# Antibody substitutions against an IreB family regulatory phosphoprotein

The target was an IreB family regulatory phosphoprotein from Eubacteriales, possibly a single domain of it.

Target sequence: MTDAERLRLIYSALQERGYAPINQIVGFLLTGDPTYITNHNGARSLAGRINRSELLSEIVADYIQALVENKD

Starting antibody Fv, numbered sequentially along each chain: VH: EVQLVESGGGLVQPGGSLRLSCAASGFTISSYIMHWVRQAPGKGLEWVASIIPSAGSTSYADSVKGRFTISADTSKNTAYLQMNSLRAEDTAVYYCARDVAEYEGGSKVLLNGPFEYWGQGTLVTVSS VL: DIQMTQSPSSLSASVGDRVTITCRASQSIYSALAWYQQKPGKAPKLLIYSASRLQSGVPSRFSGSRSGTDFTLTISSLQPEDFATYYCQQYNSYPLTFGQGTKVEIK

The two are predicted to dock like this:
């Protein structure tokens, strides 16, 4: 299971529990504290398996690539 | 089962103070974010303040910052709104509300709301 | 601050009508959007959260949807108990903000 697949499941679990999922995921990515992620549907366990450094690198790279390509 | 009961509203002169209470039953407030929302007569809803009782973290609307203080006493299962330097525009029905998200074994939250349970409100009238 | 622009401000409808209320966010809130119902003299009641998720105990004739920053509450077949004022609310960022409300009246 990829970290992208884990994020999708985490997002859905947070959404079902009424959190604002992006805020909680950002809290987790910034701190490494999995308690930002609900236990619902095993989402906290999935968060513990995420390689945050690799994931953040991919996110930043994709965001920067989009900015450079859309410099209009 | 889940109930929120506001009290402490009344008539007060401009510049005065009131303390509102929100007594909770059927759940433990330390497991949720608690909110105050107000509604001026014939008007819409306005968020006022939020507290995470277990962490003591608070947030306020700009219109009340420096004048209102939200607090909680987890031993009494009660949230409070201390309102100082009251103005005519603070006249409203004040509702307390419980956030939908439950803390699970010390979960952390940066922000939440929607508001799952609401009290019936308490009227604050600020008039000279 | 995120402004929530709700339309229409009021509407008249008959029992059995399909009713649609819209709410537009001034910037992205993803799906962090709730809908509330409020009857005169009563507290609001949560209907929909996460843009499209039905709160427990809410009739299935209520539904919510999202297209970008545009959100829609739909009542598929209006019932007598549905005459009320409806509010959207974003919970993506502080300050938490509401739409100005939509009053649904009996024709």
């Amino acid at each position: 299971m990829t970290d992208a697949e884990r994020l999708r499941l985490i997002y859905s679990a947070l959404q079902e529990r009424g959190y604002a999922p992006i805020n909680q995921i950002v809290g987790f990515l910034l701190t490494g504290d999995p308690t930002y992620i609900t236990n619902h549907n095993g989402a906290r366990s999935l968060a513990g398996r995420i390689n945050r450094s690799e994931l953040l690198s991919e996110i930043v790279a994709d965001y920067i690539q989009a900015l450079v390509e859309n410099k209009d | 089962e889940v109930q929120l009961v506001e009290s402490g509203g009344g008539l007060v002169q401009p510049g005065g103070s009131l303390r509102l209470s929100c007594a909770a039953s059927g759940f433990t407030i330390s497991s949720y974010i608690m909110h105050w929302v107000r509604q001026a007569p014939g008007k819409g809803l306005e968020w006022v303040a939020s507290i995470i009782p277990s962490a003591g973290s608070t947030s306020y609307a700009d219109s009340v910052k420096g004048r209102f203080t939200i607090s909680a006493d987890t031993s009494k299962n009660t949230a409070y709104l201390q309102m100082n330097s009251l103005r005519a525009e603070d006249t409203a029905v004040y509702y307390c509300a419980r956030d939908v998200a439950e803390y699970e074994g010390g979960s952390k939250v940066l922000l939440n709301g929607p508001f799952e349970y609401w009290g019936q409100g308490t009227l604050v009238t600020v008039s000279s | 601050d995120i402004q929530m622009t709700q339309s229409p401000s009021s509407l008249s409808a008959s029992v059995g009508d399909r009713v649609t209320i819209t709410c537009r966010a001034s910037q992205s809130i993803y799906s962090a959007l709730a809908w509330y119902q409020q009857k005169p003299g009563k507290a609001p009641k949560l209907l929909i959260y996460s843009a499209s998720r039905l709160q427990s105990g809410v009739p299935s004739r209520f539904s919510g949807s999202r297209s970008g920053t545009d959100f829609t509450l739909t009542i598929s077949s209006l019932q007598p108990e549905d005459f009320a004022t409806y509010y959207c609310q974003q919970y993506n960022s502080y300050p938490l903000t509401f739409g100005q409300g939509t009053k649904v009246e009996i024709k």

All structures and effects on binding described here are computed estimates, plausible but never measured.

## CDR-H3 and the light-chain surface

The first variant made the heavy-chain substitution V109→T in CDR-H3. The starting antibody had no reliable predicted placement on the target, so none of its residues, V109 included, had contacts that could be assigned. The variant scored about level with the start, which remained the working design. T109 rested against target Y36, but trading a methyl group for a hydroxyl brought no evident benefit.

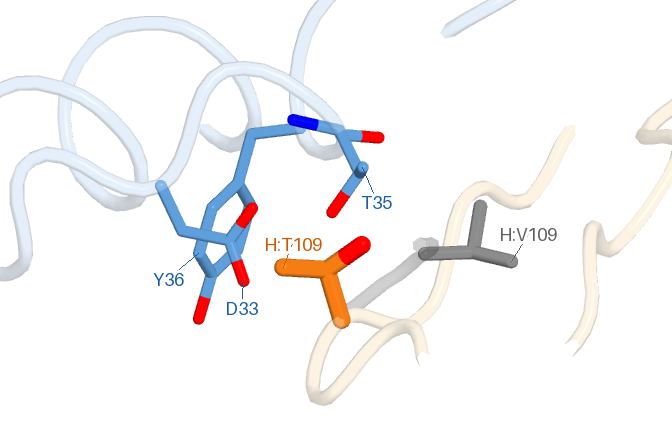
Heavy-chain V109→T near target D33, T35 and Y36, with the old binder overlaid on the new pose, the old side chain in gray, the new one in orange and target residues in blue. Each close-up shows one of several predicted models, with close polar atoms joined by dashes; only those that persist from model to model count as bonds in the text.

Heavy-chain E104→D shortened an acidic CDR-H3 side chain whose partners were likewise unknown. The modelled interface was essentially unchanged, and the glutamate stayed. D104 formed a salt bridge with target R44, suggesting that an acid here could reach that arginine, although the shorter one offered no advantage.

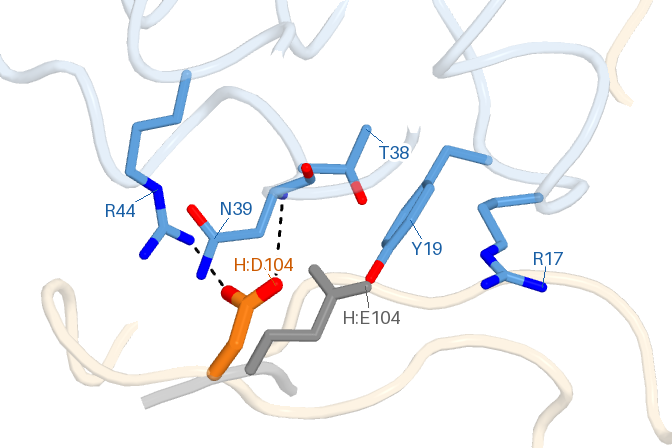
Heavy-chain E104→D with target R17, Y19, T38, N39 and R44.

Nearby, heavy-chain E102→T exchanged another glutamate without assignable contacts for a small, neutral residue. This variant was inferior by the score and was dropped. Its placement was also uncertain, so no contact explained the decline.

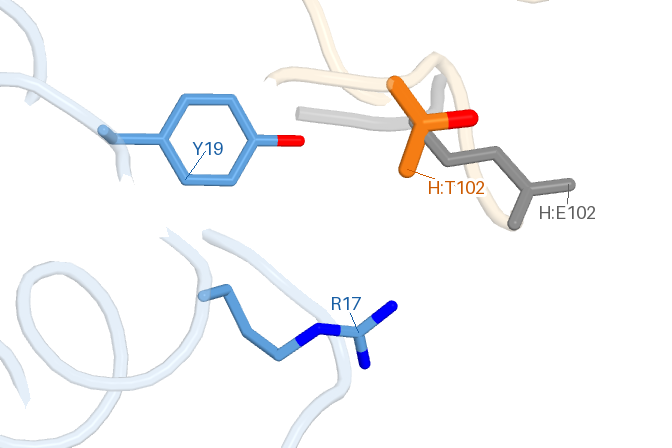
Heavy-chain E102→T with target R17 and Y19.

Light-chain Y49→F removed the hydroxyl from a framework tyrosine that had no established partner. The score hardly moved, and Y49 was retained. With the complex still unsettled, the comparison said little about the hydroxyl's value.

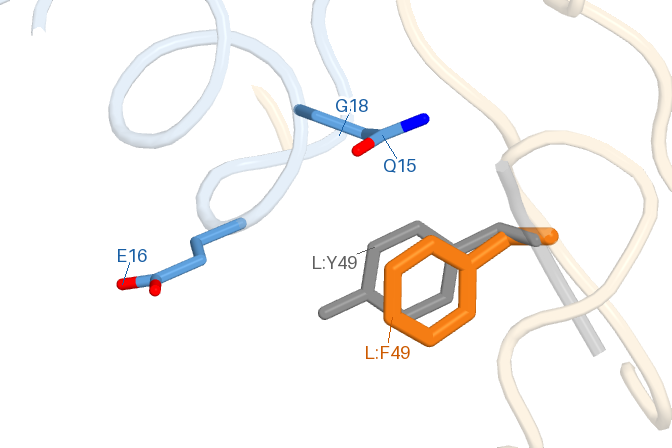
Light-chain Y49→F with target Q15, E16 and G18.

In CDR-L1, light-chain A32→W put a bulky indole in place of a methyl group whose contacts were undefined. The modelled interface deteriorated, so the alanine stayed. Tryptophan may have been too large, but no dependable pose emerged to test that idea.

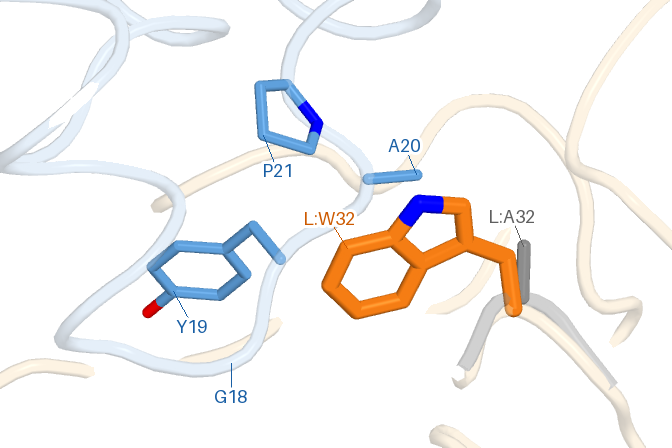
Light-chain A32→W near target G18, Y19, A20 and P21, with the old binder overlaid on the new pose.

Heavy-chain L110→D introduced a charge at a hydrophobic CDR-H3 position with no known partner. The result was inferior to the working design and was discarded. D110 could not be placed reliably either. One possible reason for the decline was that a carboxylate is costly to take out of water unless it finds polar partners.

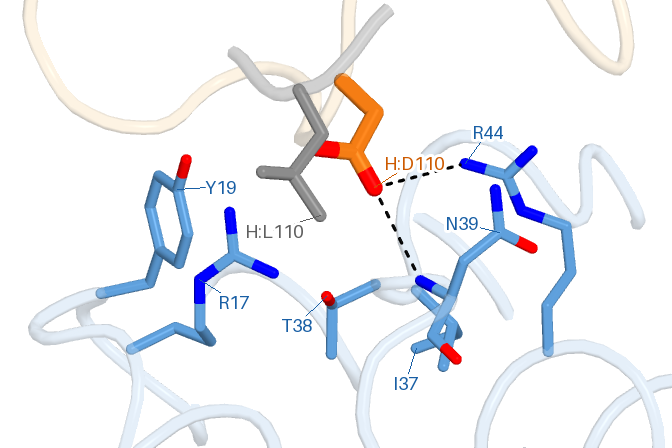
Heavy-chain L110→D near target R17, Y19, T38 and R44, with the old binder overlaid on the new pose.

Light-chain R53→S replaced a long, positive CDR-L2 side chain, so far without defined contacts, with a short polar one. The two designs were comparable by the score, and R53 remained. S53 made no consistent contact with the target, and giving up the charge seemed to matter little at this stage.

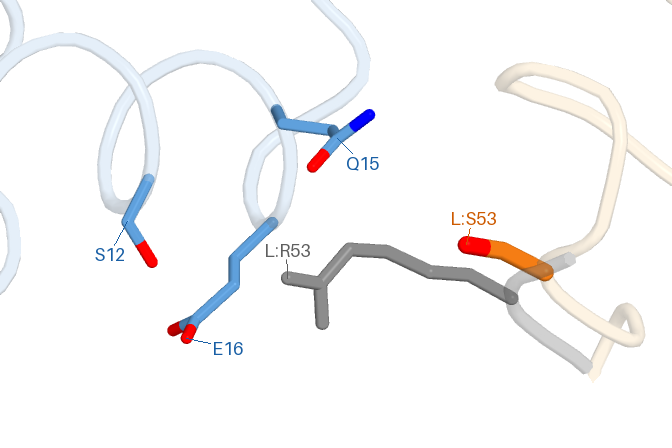
Light-chain R53→S with target S12, Q15 and E16.

Heavy-chain L110→P returned to the leucine, still without an assigned partner, and constrained its backbone. The modelled interface neither improved nor deteriorated appreciably, and the working design stood. The pose remained uncertain. Since proline was tolerated and aspartate was not, nonpolar character may have mattered more here than the exact shape of leucine.

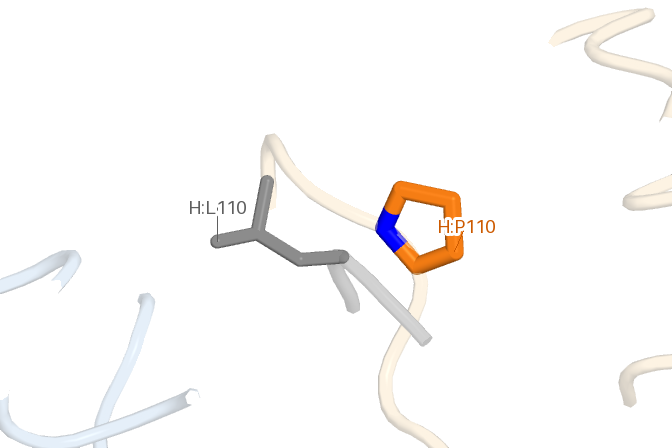
Heavy-chain L110→P, with the old binder overlaid on the new pose and no target residue near enough to draw.

## The middle of CDR-H3, with CDR-L1

The next variant combined heavy-chain V109→I and L110→I with light-chain Y30→D in CDR-L1. None of the original residues had dependable contacts. The modelled interface improved, and all three substitutions entered the working design.

The antibody now had a defined pose. Heavy-chain I109 grazed target Y19 and Q24, while I110 packed against target Y36 and used its backbone to hydrogen-bond with target Q24. Light-chain D30 hydrogen-bonded to target Y11 and lay against both Y11 and I22. Isoleucine provides a nonpolar surface suited to an aromatic ring, and its branching near the backbone may have steadied the loop. Aspartate is a good acceptor for a tyrosine hydroxyl. Because the substitutions arrived together, none could be credited individually.

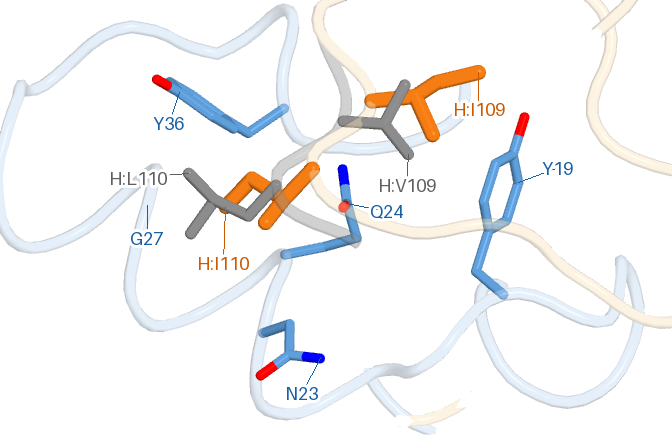
Heavy-chain V109→I and L110→I with target Y19, N23, Q24, G27 and Y36.

Heavy-chain S107→Q lengthened a CDR-H3 residue that had been hydrogen-bonding to target R44. This variant was superior by the score and became the working design. Q107 hydrogen-bonded to target Y19 instead, and heavy-chain E104 lost its salt bridge with target R44. The longer, neutral amide probably suited Y19 well enough to outweigh the contacts given up at the arginine.

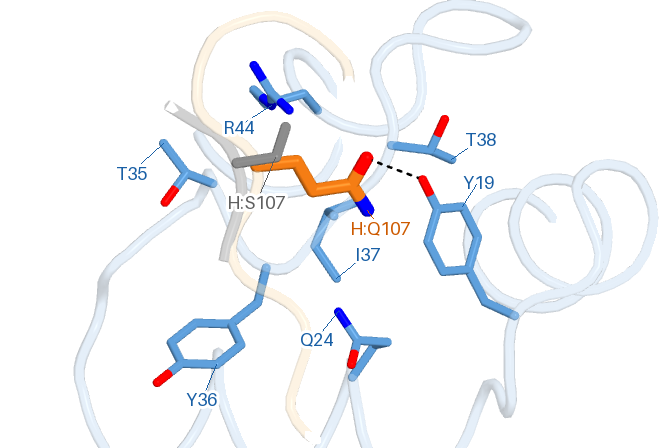
Heavy-chain S107→Q with target Y19, Q24, Y36 and R44.

Heavy-chain G105→H added a ring at a CDR-H3 position that had no persistent target contact. The modelled interface deteriorated, and glycine was kept. H105 only brushed target R44, while heavy-chain E104 recovered its salt bridge to that residue. The contacts did not explain the loss. Glycine may have allowed a backbone turn that histidine adopted less readily, and the restored salt bridge was evidently not enough to compensate.

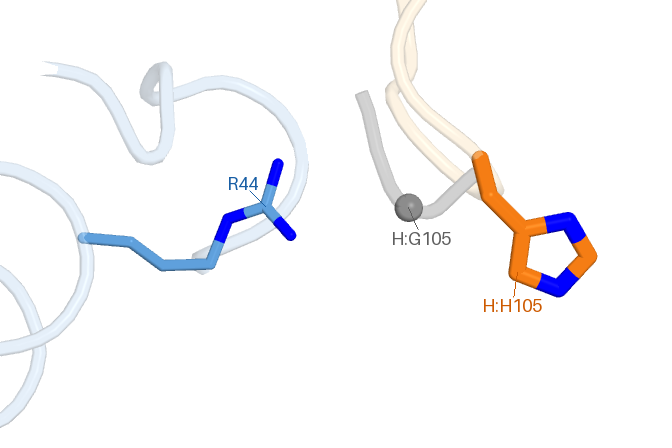
Heavy-chain G105→H with target R44.

## Around the target's G18 loop

Heavy-chain P114→Q replaced a proline near the end of CDR-H3 that lightly touched target G18. The variant was far inferior by the score and was rejected. It no longer had a reliable pose. So large an effect from so slight a contact suggested that the proline's rigid ring mainly helped to shape the antibody loop.

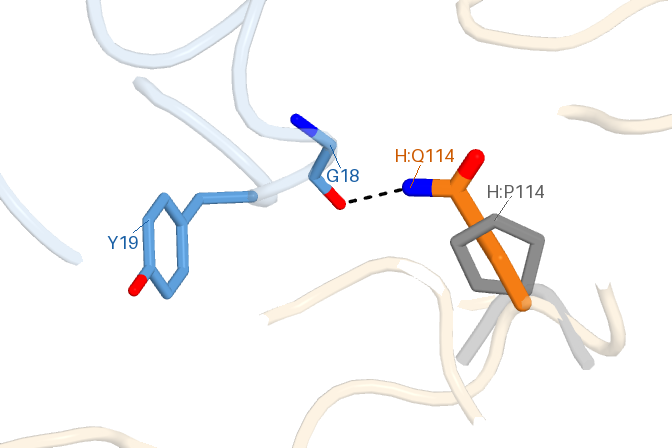
Heavy-chain P114→Q with target G18 and Y19.

Heavy-chain G113→L was tested together with light-chain D30→E and S50→Y. G113, in CDR-H3, had no regular target partner, and D30 hydrogen-bonded to target Y11 while packing against Y11 and I22. S50, in CDR-L2, lay against target Q15 and hydrogen-bonded to its backbone. The modelled interface deteriorated sharply, and none of the three was carried forward.

The antibody's placement became uncertain. Every substitution enlarged a side chain, so crowding or a distorted loop was plausible, but the damage could not be traced to any one of them.

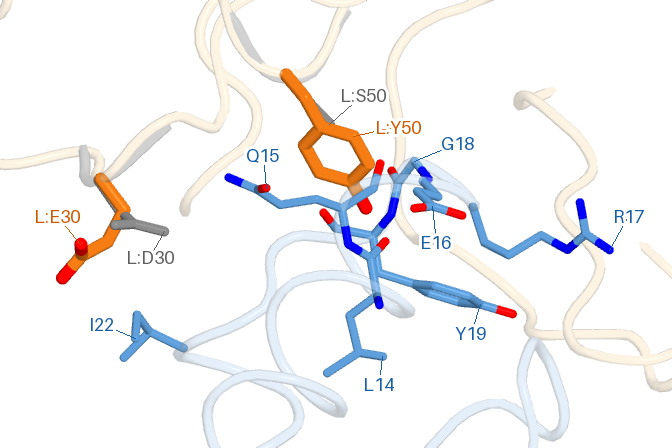
Light-chain S50→Y and D30→E near target Q15, E16, G18 and I22, with the variant overlaid on the earlier design's pose.

At the start of CDR-H3, heavy-chain V100→R changed a valine that made glancing contact with target R17 and G18. By the score, this variant fell far below the working design, which kept its valine. No trustworthy pose remained. A long, positive side chain beside target R17 could have brought both crowding and charge repulsion.

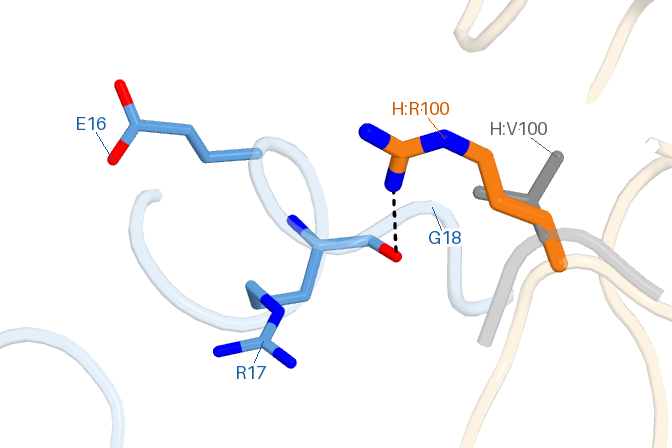
Heavy-chain V100→R with target E16, R17 and G18.

Heavy-chain N112→H altered a CDR-H3 asparagine that hydrogen-bonded to the backbone of target G18 and packed against target Y19. A steep deterioration of the modelled interface followed, and N112 stayed. H112 lost those interactions and merely skimmed target N23. Although histidine can also form hydrogen bonds, its larger ring probably could not reproduce the amide's fit against the target backbone.

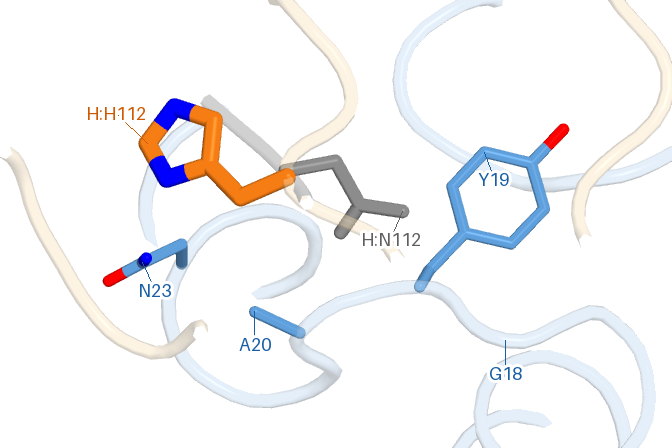
Heavy-chain N112→H with target G18, Y19, A20 and N23.

## Near target R44 and the Q15 helix

Heavy-chain Q107→E placed an acid of nearly the same shape where glutamine hydrogen-bonded to target Y19. The variant was inferior by the score, so Q107 was retained. E107 kept the hydrogen bond and even added a salt bridge with target R44, so the contacts alone did not account for the result. The cost of partly burying a charge, or repulsion from heavy-chain E104, may have exceeded the gain.

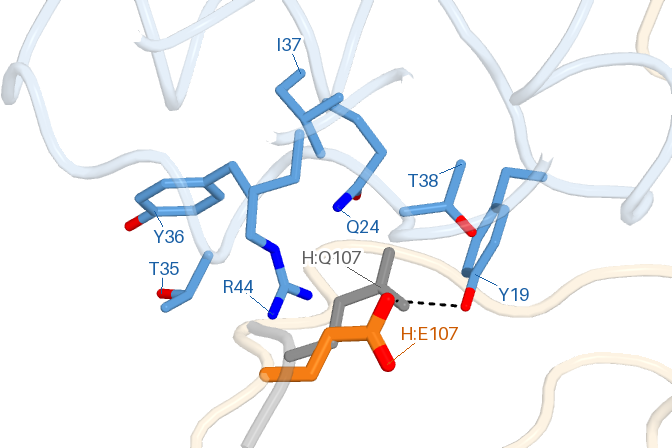
Heavy-chain Q107→E with target Y19, Y36, T38 and R44.

Heavy-chain E104→H removed a carboxylate that, in the working design, formed a salt bridge with target R17 and hydrogen bonds with target T38 and the backbone of N39. The modelled interface deteriorated greatly, and the substitution was discarded. The variant could not be positioned with confidence. Together with the earlier tolerance of aspartate, this suggested that the position needed a negative charge, which a largely neutral histidine could not supply.

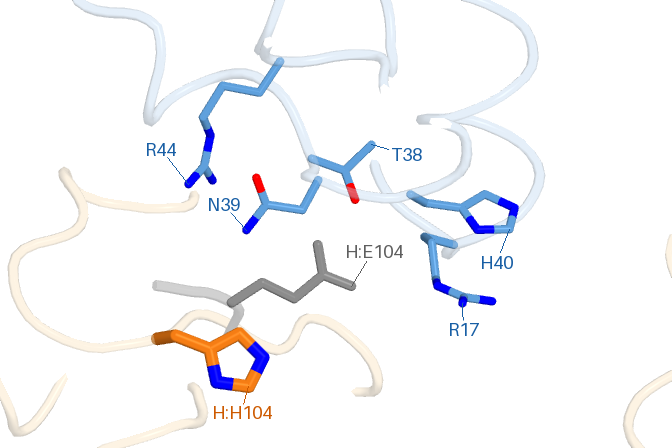
Heavy-chain E104→H with target R17, T38, N39, H40 and R44.

Light-chain R53→Y revisited the CDR-L2 arginine, which by now packed against target Q15 and E16. The modelled interface improved, and the tyrosine joined the working design. Y53 preserved that packing and added a hydrogen bond to target Q15. Elsewhere, heavy-chain E104 regained its salt bridge with target R44.

The ring probably gave the helix a firmer surface to rest against, with a polar group in reach of the glutamine. Serine, tried before the pose had settled, had also removed the positive charge but made no lasting contact and brought no gain.

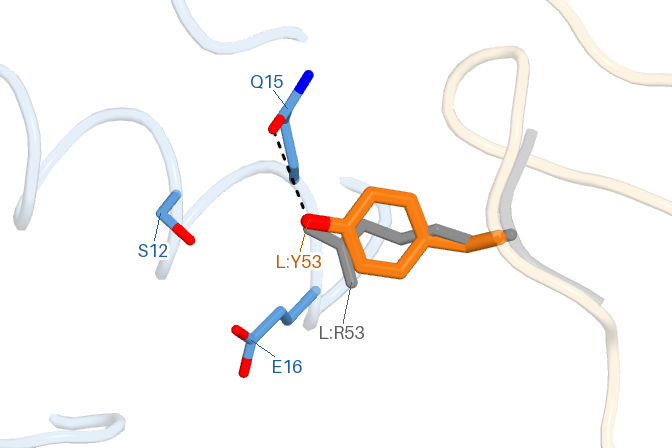
Light-chain R53→Y with target S12, Q15 and E16.

## The whole interface

The best design overall carried heavy-chain S107→Q, V109→I and L110→I, with light-chain Y30→D and R53→Y. It was far superior to the start by the score, although its predicted interface was only moderately confident.

Final sequence: VH: EVQLVESGGGLVQPGGSLRLSCAASGFTISSYIMHWVRQAPGKGLEWVASIIPSAGSTSYADSVKGRFTISADTSKNTAYLQMNSLRAEDTAVYYCARDVAEYEGGQKIILNGPFEYWGQGTLVTVSS VL: DIQMTQSPSSLSASVGDRVTITCRASQSIDSALAWYQQKPGKAPKLLIYSASYLQSGVPSRFSGSRSGTDFTLTISSLQPEDFATYYCQQYNSYPLTFGQGTKVEIK

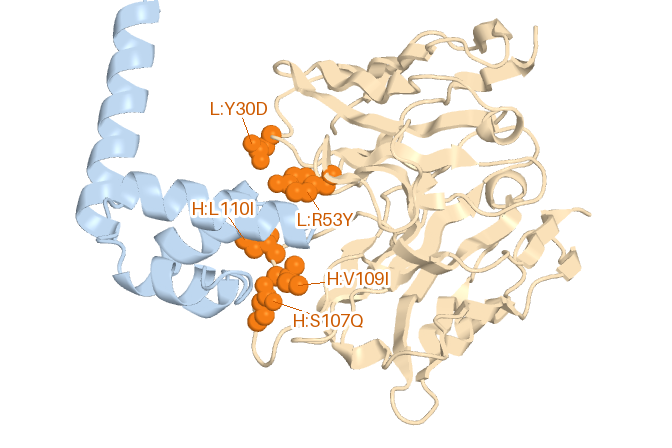
The final complex, with the target in pale blue, the binder in pale orange and the side chains that differ from the start as orange spheres.

The predictions favored a CDR-H3 that gathered around target Y19 and Y36. Heavy-chain A101, Q107 and I109 packed against Y19, with a neutral amide preferred at 107 over serine or glutamate. Nonpolar heavy-chain I110 lay against target N23 and Y36. Heavy-chain K108, never varied, added packing on Y36 and a salt bridge with target D33, and its backbone hydrogen-bonded to target Q24 and the backbone of T35. An acid was favored at heavy-chain 104, where it met target T38, N39 and R44.

On the light-chain side, the models favored hydrogen-bonding partners along the target's Y11 to E16 helix. Light-chain D30 and S31 engaged target Y11, while S31, S50 and the aromatic Y53 engaged target Q15. Light-chain Y49 reached the backbone of target E16, small A32 rested on target A20, and the backbone of N92 bonded to target N23.

The predictions argued against the larger residues tried around the target's G18 loop, favoring heavy-chain V100, N112 and P114 and light-chain A32. They also favored keeping heavy-chain E102 and G105 and avoiding an acid at heavy-chain 107 or 110. An extra salt bridge to target R44 did not by itself raise the predicted affinity, and preserving the apparent shape of CDR-H3 seemed to count for more.